# Reading a Metal-Transporter Surface: What a Three-Helix Face Needs

How do you grip a surface that changes character every few ångströms? This site mixes an exposed histidine and two cysteines with acidic side chains, an arginine, a tyrosine and a loop rich in polar backbone. A binder must bury some nonpolar surface here without stranding charges or crowding the close contacts.

The target is a heavy metal transporter from Betaproteobacteria, possibly one domain of it. Domains of this kind typically hold metal ions through a pair of cysteines.

Target sequence: MIEFEVKDMTCGHCVDTIARAVKETVPTASVHIDLSQHLVRVEGSSNLDVIERAIREVGYTPVLKA

The binder is a 91-residue helical minibinder.

Starting binder sequence: PREKYLALGRKLRDAETGEEMLKAYDDLHAMAAEQGNFRVARALNQFQKSIEEKNGLSAEEALELMAKDPDYVREKNPDKMDELMRVMEEQ

A model of the two together, with the target as the first chain:
């Protein structure tokens, strides 16, 4: 399980965009997003760099959570 | 899809009220999300981030400024508005 904080994620459409971007990059991943907490949780992959880059490509600023 | 992006982009650029600006902004995000159009989504986010940076605001406060004073937002961020329109034209 990988979890990012994305403080600039402010809308429901942004949730869909991020989820699609991660899923297109890592099709085996399960993506769960909590907009109120600004959290993106990814299961089914350990490839941090690829997932982080996918989120950055759609214009958001992910910060890895411990 | 290009003509729809341009029509919405013009609504964002030409909005007279904050309600009109936010609706156009949200509609562009919705269309980009539906189509997986990451270039448009990124350009919209960069416009919002420019508002944040130039005014010292959070993301939520930047949206509130769009609703409150759309003319100010466009006047302060002409480069990012031009980039949005260019991205819409390229779709």
């Amino acid at each position: 399980m990988i979890e990012f904080e994305v403080k600039d994620m402010t809308c429901g459409h942004c949730v869909d965009t991020i989820a699609r971007a991660v899923k297109e990059t890592v099709p085996t991943a399960s993506v769960h997003i909590d907009l109120s907490q600004h959290l993106v949780r990814v299961e089914g992959s350990s490839n941090l760099d690829v997932i982080e880059r996918a989120i950055r490509e759609v214009g958001y600023t992910p910060v890895l959570k411990a | 899809p290009r003509e729809k992006y341009l029509a919405l982009g013009r609504k964002l650029r030409d909005a007279e009220t904050g309600e009109e600006m936010l609706k156009a902004y949200d509609d562009l995000h919705a269309m980009a999300a539906e189509q997986g159009n990451f270039r448009v989504a990124r350009a919209l986010n960069q416009f919002q981030k420019s508002i944040e940076e130039k005014n010292g605001l959070s993301a939520e406060e930047a949206l509130e400024l769009m609703a409150k004073d759309p003319d100010y937002v466009r006047e302060k961020n002409p480069d990012k508005m031009d980039e949005l329109m260019r991205v819409m034209e390229e779709q």

Helices 2 and 3 of the binder do most of the work at the start. On helix 2, D26, H29, A30 and A33 meet the target's H13. On helix 3, F38 packs among the target's T17, R20, A21, E24 and V58, while N45 and K49 reach D8 and the loop from V58 to T61. Helix 4 adds A59, against D8.

Every structure and outcome below is computed, not measured, and real binding may differ. Each variant is compared with the parent sequence, the best design so far.

## Q35N

If Q35N went into the binder, would the complex with the target be more or less stable? Q35 sits on helix 2 and only grazes the target's R20.

About equally stable, by prediction, so the parent sequence stays as it is. N35 keeps the same marginal contact with R20. Both side chains end in a neutral amide, and shortening one at the rim probably costs little.

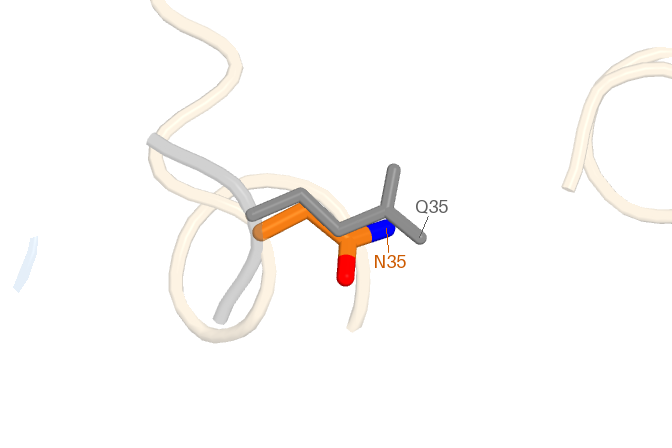
Close-up of Q35N, with the old side chain in gray and the new one in orange; no target residue, which would be blue, is close enough to be drawn. Dashes in these pictures mark polar contacts in a single prediction; the text follows the consensus of the predictions, so the two can differ.

## H29R

Does H29R impair binding of this binder to the target? H29, on helix 2, packs against the target's H13.

Yes, binding is predicted to be impaired, and H29 stays. The modelled complex is no longer placed reliably, so R29's contacts can't be read. A longer, fully charged side chain may be hard to fit beside H13 in this parent sequence.

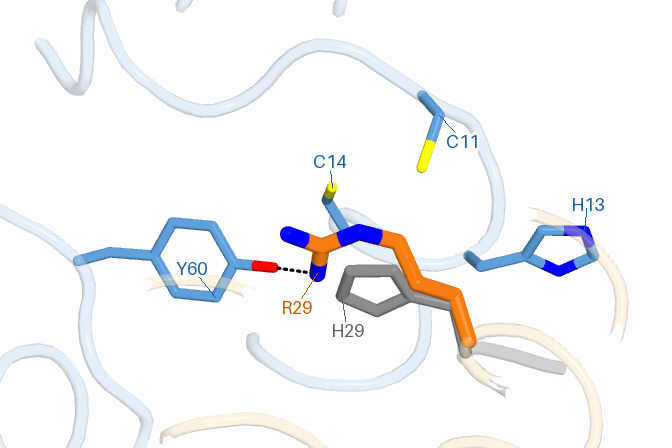
Close-up of H29R with the target's C11, H13, C14 and Y60.

## L63S

How does the L63S substitution alter the interaction between the binder and the target? L63 is on helix 4, at the edge of the interface, lightly touching the target's T10.

The interaction is predicted to be diminished, and the change is dropped. No dependable arrangement emerges for S63. Serine is smaller and more polar than leucine, so the likely loss is nonpolar surface near T10.

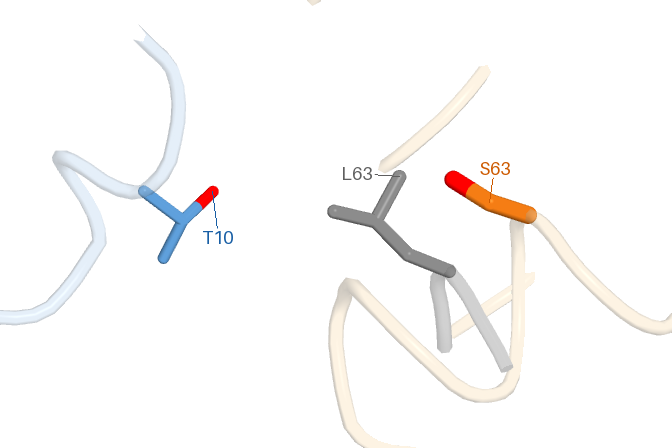
Close-up of L63S with the target's T10.

## F38W

Would F38W make the binder better? F38, on helix 3, has the broadest packing in the parent sequence, touching the target's T17, R20, A21, E24 and V58.

Probably not; it looks worse in the prediction, and F38 is kept. The variant's binding position is uncertain. Tryptophan is aromatic too, so size is the likelier problem: the larger ring system may not fit where phenylalanine does.

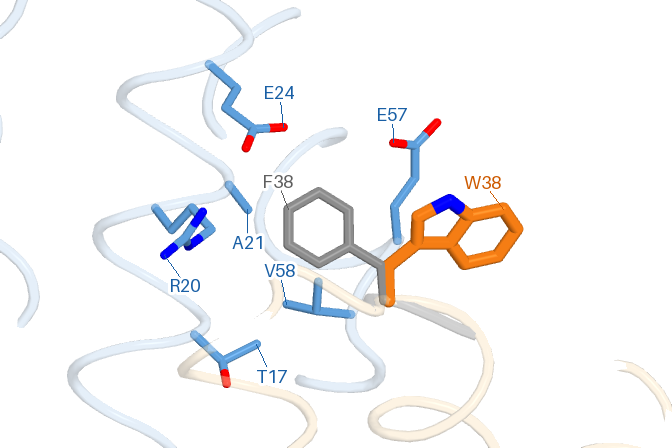
Close-up of F38W, laid onto the earlier design's pose, with the target's T17, R20, A21, E24, E57 and V58.

## E60K

If E60K went into the binder, would the complex be more or less stable? E60 is on helix 4 and makes slight contact with the target's T10 and H38.

Less stable, the prediction says, and E60 remains. The model can't place this variant with confidence. The change reverses a charge, and a positive side chain is probably a poorer neighbor for H38, which can itself carry positive charge.

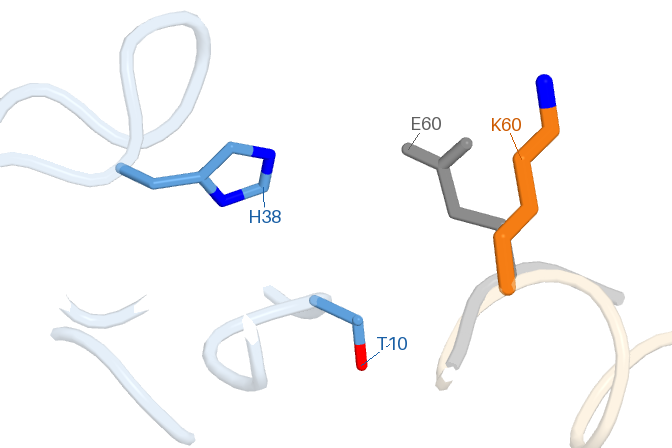
Close-up of E60K with the target's T10 and H38.

## A33K

Does A33K impair binding to the target? A33 lies on helix 2, where its small side chain packs on the target's H13 and its backbone hydrogen-bonds to R20.

Yes, binding is predicted to be impaired, and the parent sequence is unchanged. The contacts of K33 can't be trusted, because the complex loses its clear solution. The likely reason is bulk: lysine needs far more room than alanine.

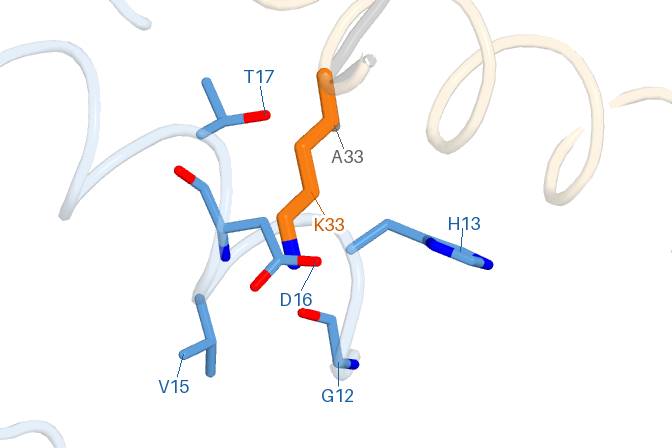
Close-up of A33K, laid onto the earlier design's pose, with the target's G12, H13, V15, D16 and T17.

## H29M

How does H29M alter the interaction between binder and target? The parent sequence still has H29 packed on the target's H13.

The interaction is predicted to be diminished, so H29 stays again. As with R29, no trustworthy position results. Methionine is flexible and uncharged, so charge alone can't explain both results here; losing histidine's aromatic ring is common to the two.

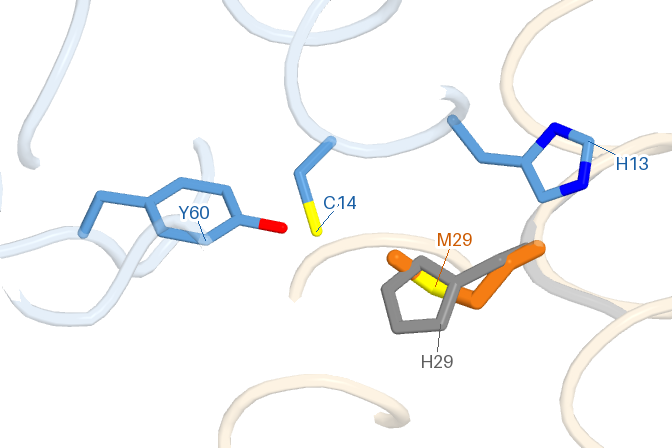
Close-up of H29M with the target's H13, C14 and Y60.

## L63N

Would L63N make the binder better? L63 is the helix 4 leucine that brushes the target's T10.

Probably not; the variant is predicted to be worse, and L63 is retained. Its placement against the target is unreliable. Asparagine is larger than serine but also polar, so the two variants together suggest that this edge prefers a nonpolar side chain.

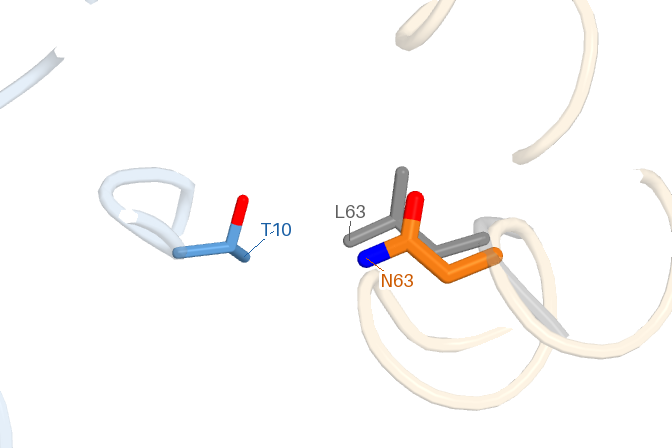
Close-up of L63N, laid onto the earlier design's pose, with the target's T10.

## E52M

If E52M went into the binder, would the complex be more or less stable? E52 is on helix 3 and has no steady contact with the target.

More stable, by prediction, and M52 joins the parent sequence. M52 packs on the target's D8. Nearby, Q48 gains hydrogen bonds to the backbone of D8 and to T10, and E60 gains one to H38. Removing a negative charge close to acidic D8 probably helps.

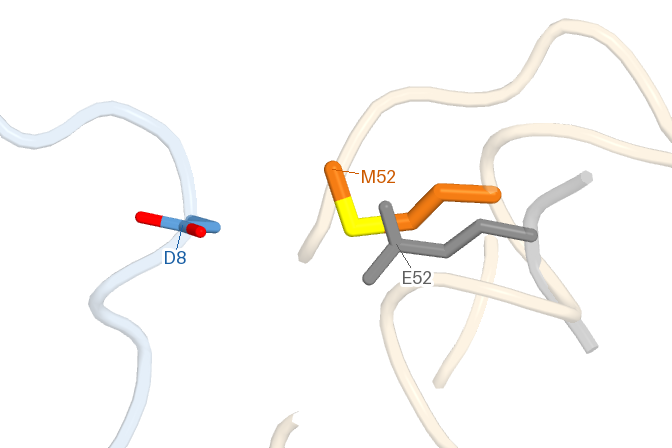
Close-up of E52M with the target's D8.

## Q48E

Does Q48E impair binding to the target? In the new parent sequence, Q48 on helix 3 hydrogen-bonds to the backbone of the target's D8 and to T10.

Yes, binding is predicted to be impaired, and Q48 is kept. E48 holds the bond to T10 but loses the one to D8's backbone. Glutamate is nearly the same size as glutamine, so its negative charge near D8 is the likely fault.

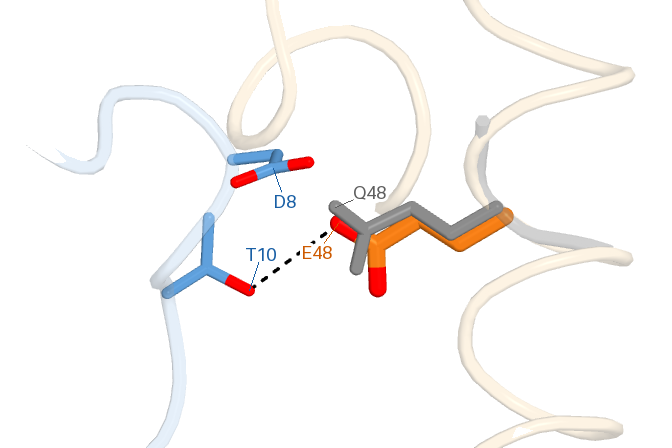
Close-up of Q48E with the target's D8 and T10.

## M52H

How does M52H alter the interaction between the binder and the target? M52 packs on the target's D8 from helix 3.

The interaction is predicted to be strongly diminished, and M52 stays. The model finds no convincing arrangement for H52. Histidine is more polar and less flexible than methionine, which may make it a poor replacement here, even beside an acidic residue.

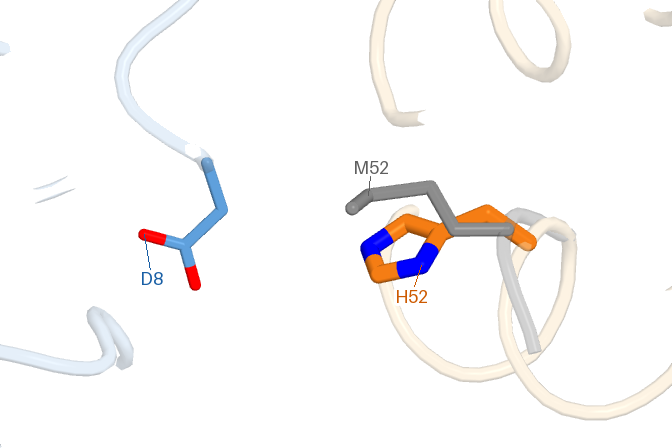
Close-up of M52H with the target's D8.

## A33L

Would A33L make the binder better? A33 still packs on the target's H13, with its backbone hydrogen-bonded to R20.

Probably not; it looks far worse in the prediction, and A33 remains. Again the complex has no secure placement. Leucine is nonpolar and lysine is charged, yet both fail here in the model, which points to size as the shared problem.

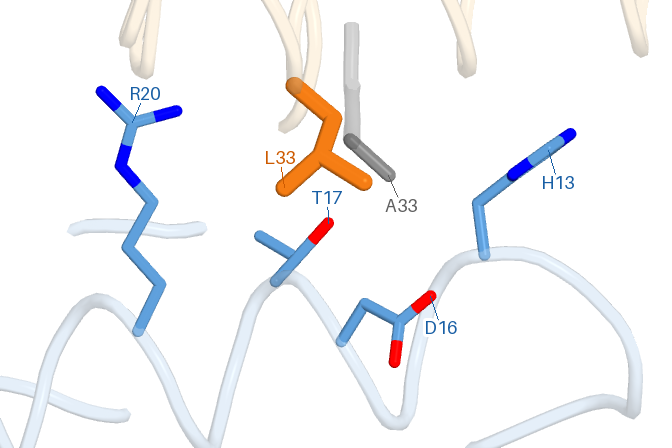
Close-up of A33L with the target's H13, D16, T17 and R20.

## L12F

If L12F went into the binder, would the complex be more or less stable? L12 belongs to helix 1 and has no steady contact with the target.

About equally stable, according to the prediction, and L12 is kept. F12 makes no steady contact either. A swap between two nonpolar residues away from the interface would be expected to matter little.

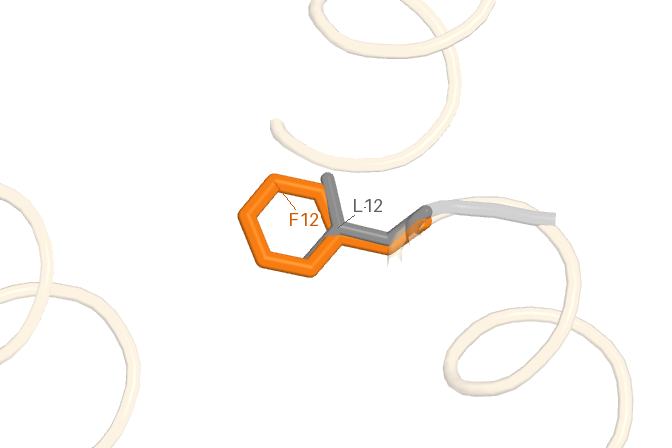
Close-up of L12F; no target residue is close enough to be drawn.

## R42L

Does R42L impair binding to the target? R42, on helix 3, packs on the target's V58 and G59.

No; binding is predicted to be left intact, though without a gain, so R42 stays. L42 keeps V58 but gives up G59, and H29 elsewhere loses its packing on C14. Packing on nonpolar V58 evidently doesn't require a charged side chain in the model.

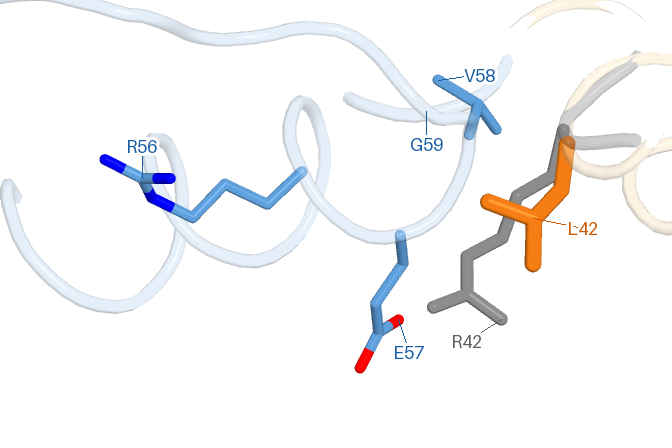
Close-up of R42L with the target's R56, E57, V58 and G59.

## R42K

How does R42K alter the interaction between binder and target? The residue replaced is the same R42, packed on the target's V58 and G59.

It leaves the interaction unaltered, as far as the prediction shows, and R42 is retained. K42 packs on the same two residues. Lysine is also long and positively charged, which probably explains the close match.

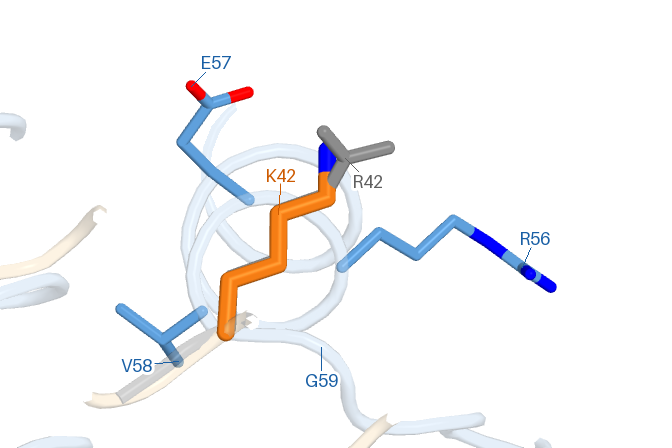
Close-up of R42K with the target's R56, E57, V58 and G59.

## A59L

Would A59L make the binder better? A59, on helix 4, packs its small side chain on the target's D8 and T10.

Probably not; the variant is predicted to be far worse, and A59 stays. L59 has no reliably modelled contacts. The added bulk likely crowds a close approach between helix 4 and the target's loop.

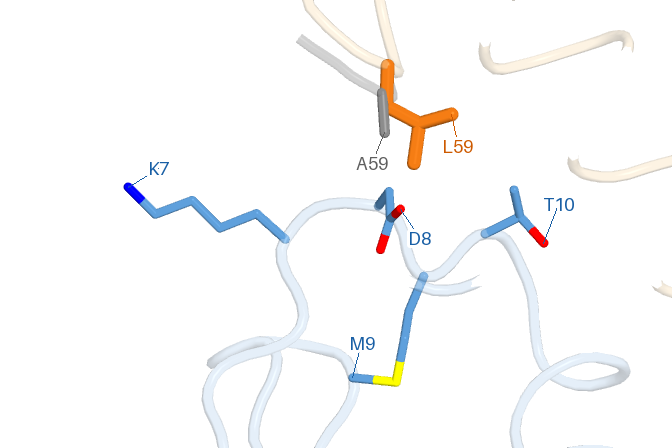
Close-up of A59L with the target's K7, D8, M9 and T10.

## H29R, with M52 present

If H29R went into this parent sequence, would the complex be more or less stable? With M52 present, H29 packs on the target's C11, H13 and C14.

More stable, by prediction, and R29 is carried forward. R29 hydrogen-bonds to T10 and still packs on C11 and H13. N45 gains a bond to D8 and trades V58's backbone for G59's, while A33's backbone bond to R20 and F38's packing on T17 disappear. The same change looked worse before M52 was in place, so its value seems to depend on context; the contacts don't show exactly why.

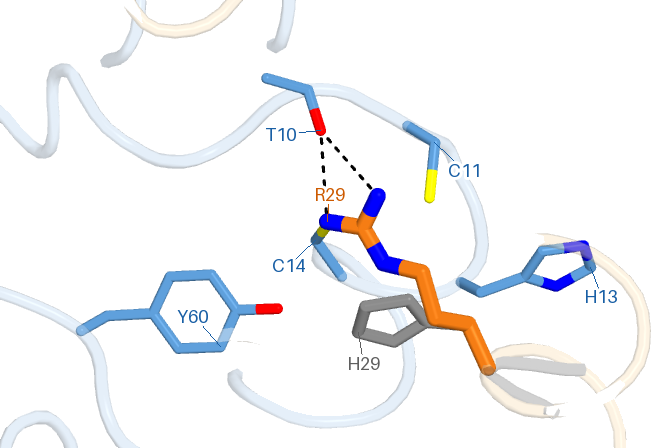
Close-up of H29R in the parent with M52, with the target's T10, C11, H13, C14 and Y60.

## A30E

Does A30E impair binding to the target? A30, on helix 2 beside R29, packs on the target's H13.

Yes, binding is predicted to be badly impaired, and A30 stays. E30 still packs on H13, and R29 gains a hydrogen bond to Y60, but R42 loses its salt bridge with E57. These contacts alone don't account for so large a drop; the bigger, charged side chain may be poorly tolerated.

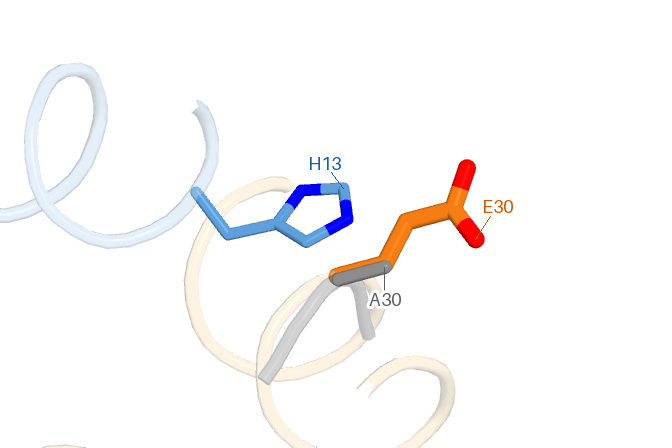
Close-up of A30E with the target's H13.

## R42K, with R29 and M52 present

How does R42K alter the interaction in this parent sequence? R42 now packs on the target's V58 and G59, forms a salt bridge with E57 and hydrogen-bonds to E57's backbone.

The interaction is predicted to be enhanced, and K42 is carried forward. K42 keeps the packing but loses both links to E57. Fewer listed contacts accompany a better prediction, so the contacts don't explain this gain.

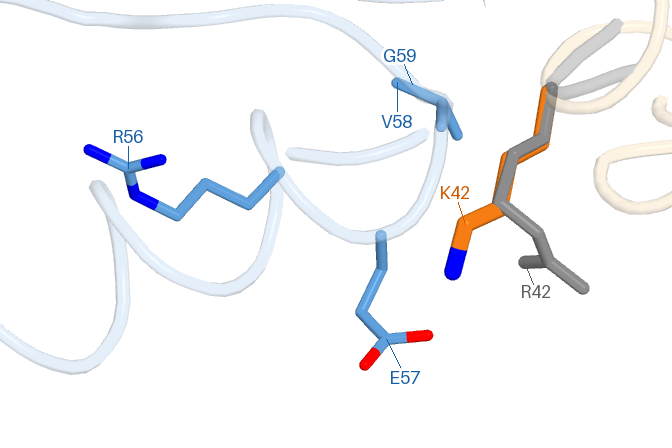
Close-up of R42K in the parent with R29 and M52, with the target's R56, E57, V58 and G59.

## The finished sequence

The best design overall carries H29R, R42K and E52M, and is predicted to be far better than the starting binder.

Final binder sequence: PREKYLALGRKLRDAETGEEMLKAYDDLRAMAAEQGNFRVAKALNQFQKSIMEKNGLSAEEALELMAKDPDYVREKNPDKMDELMRVMEEQ

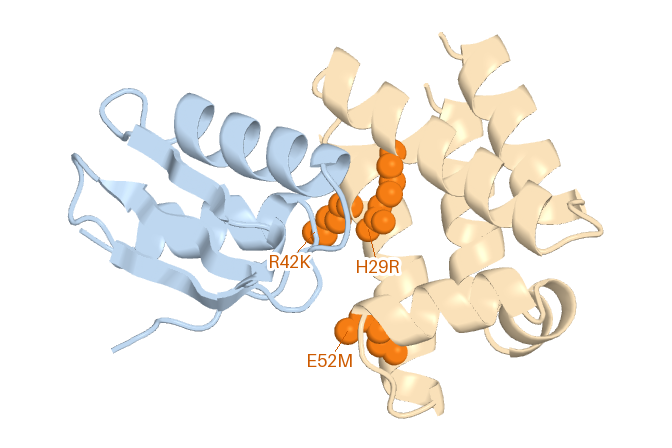
The whole final complex, with the target in pale blue, the binder in pale orange, and the side chains that differ from the start as orange spheres.

## What this target wants from a binder

The predictions favor a compact helix 2 facing the target's H13. Positions 30 and 33 should stay small: glutamate at 30 and both lysine and leucine at 33 look harmful. Position 29 favors arginine once M52 is present, where it can reach T10, but neither arginine nor methionine helps in the original setting.

On helix 3, keep phenylalanine at 38 for the patch formed by R20, A21, E24 and V58; tryptophan looks worse. Position 42 needs length enough to pack on V58. It tolerates arginine, lysine or leucine in one setting, and favors lysine over arginine once R29 is present. Around D8, avoid added negative charge: a neutral glutamine suits position 48, and methionine suits 52 better than glutamate or histidine. N45 and K49 reach D8 and the G59 loop in the final model, but no variant tests them.

Helix 4 favors alanine at 59, where leucine looks far worse, an acidic residue at 60 near H38, and leucine rather than a small polar residue at 63 beside T10.

The broader lesson is to fit size first, then match charge, and to retest a promising change when its neighbors change. A longer list of contacts doesn't guarantee a better prediction.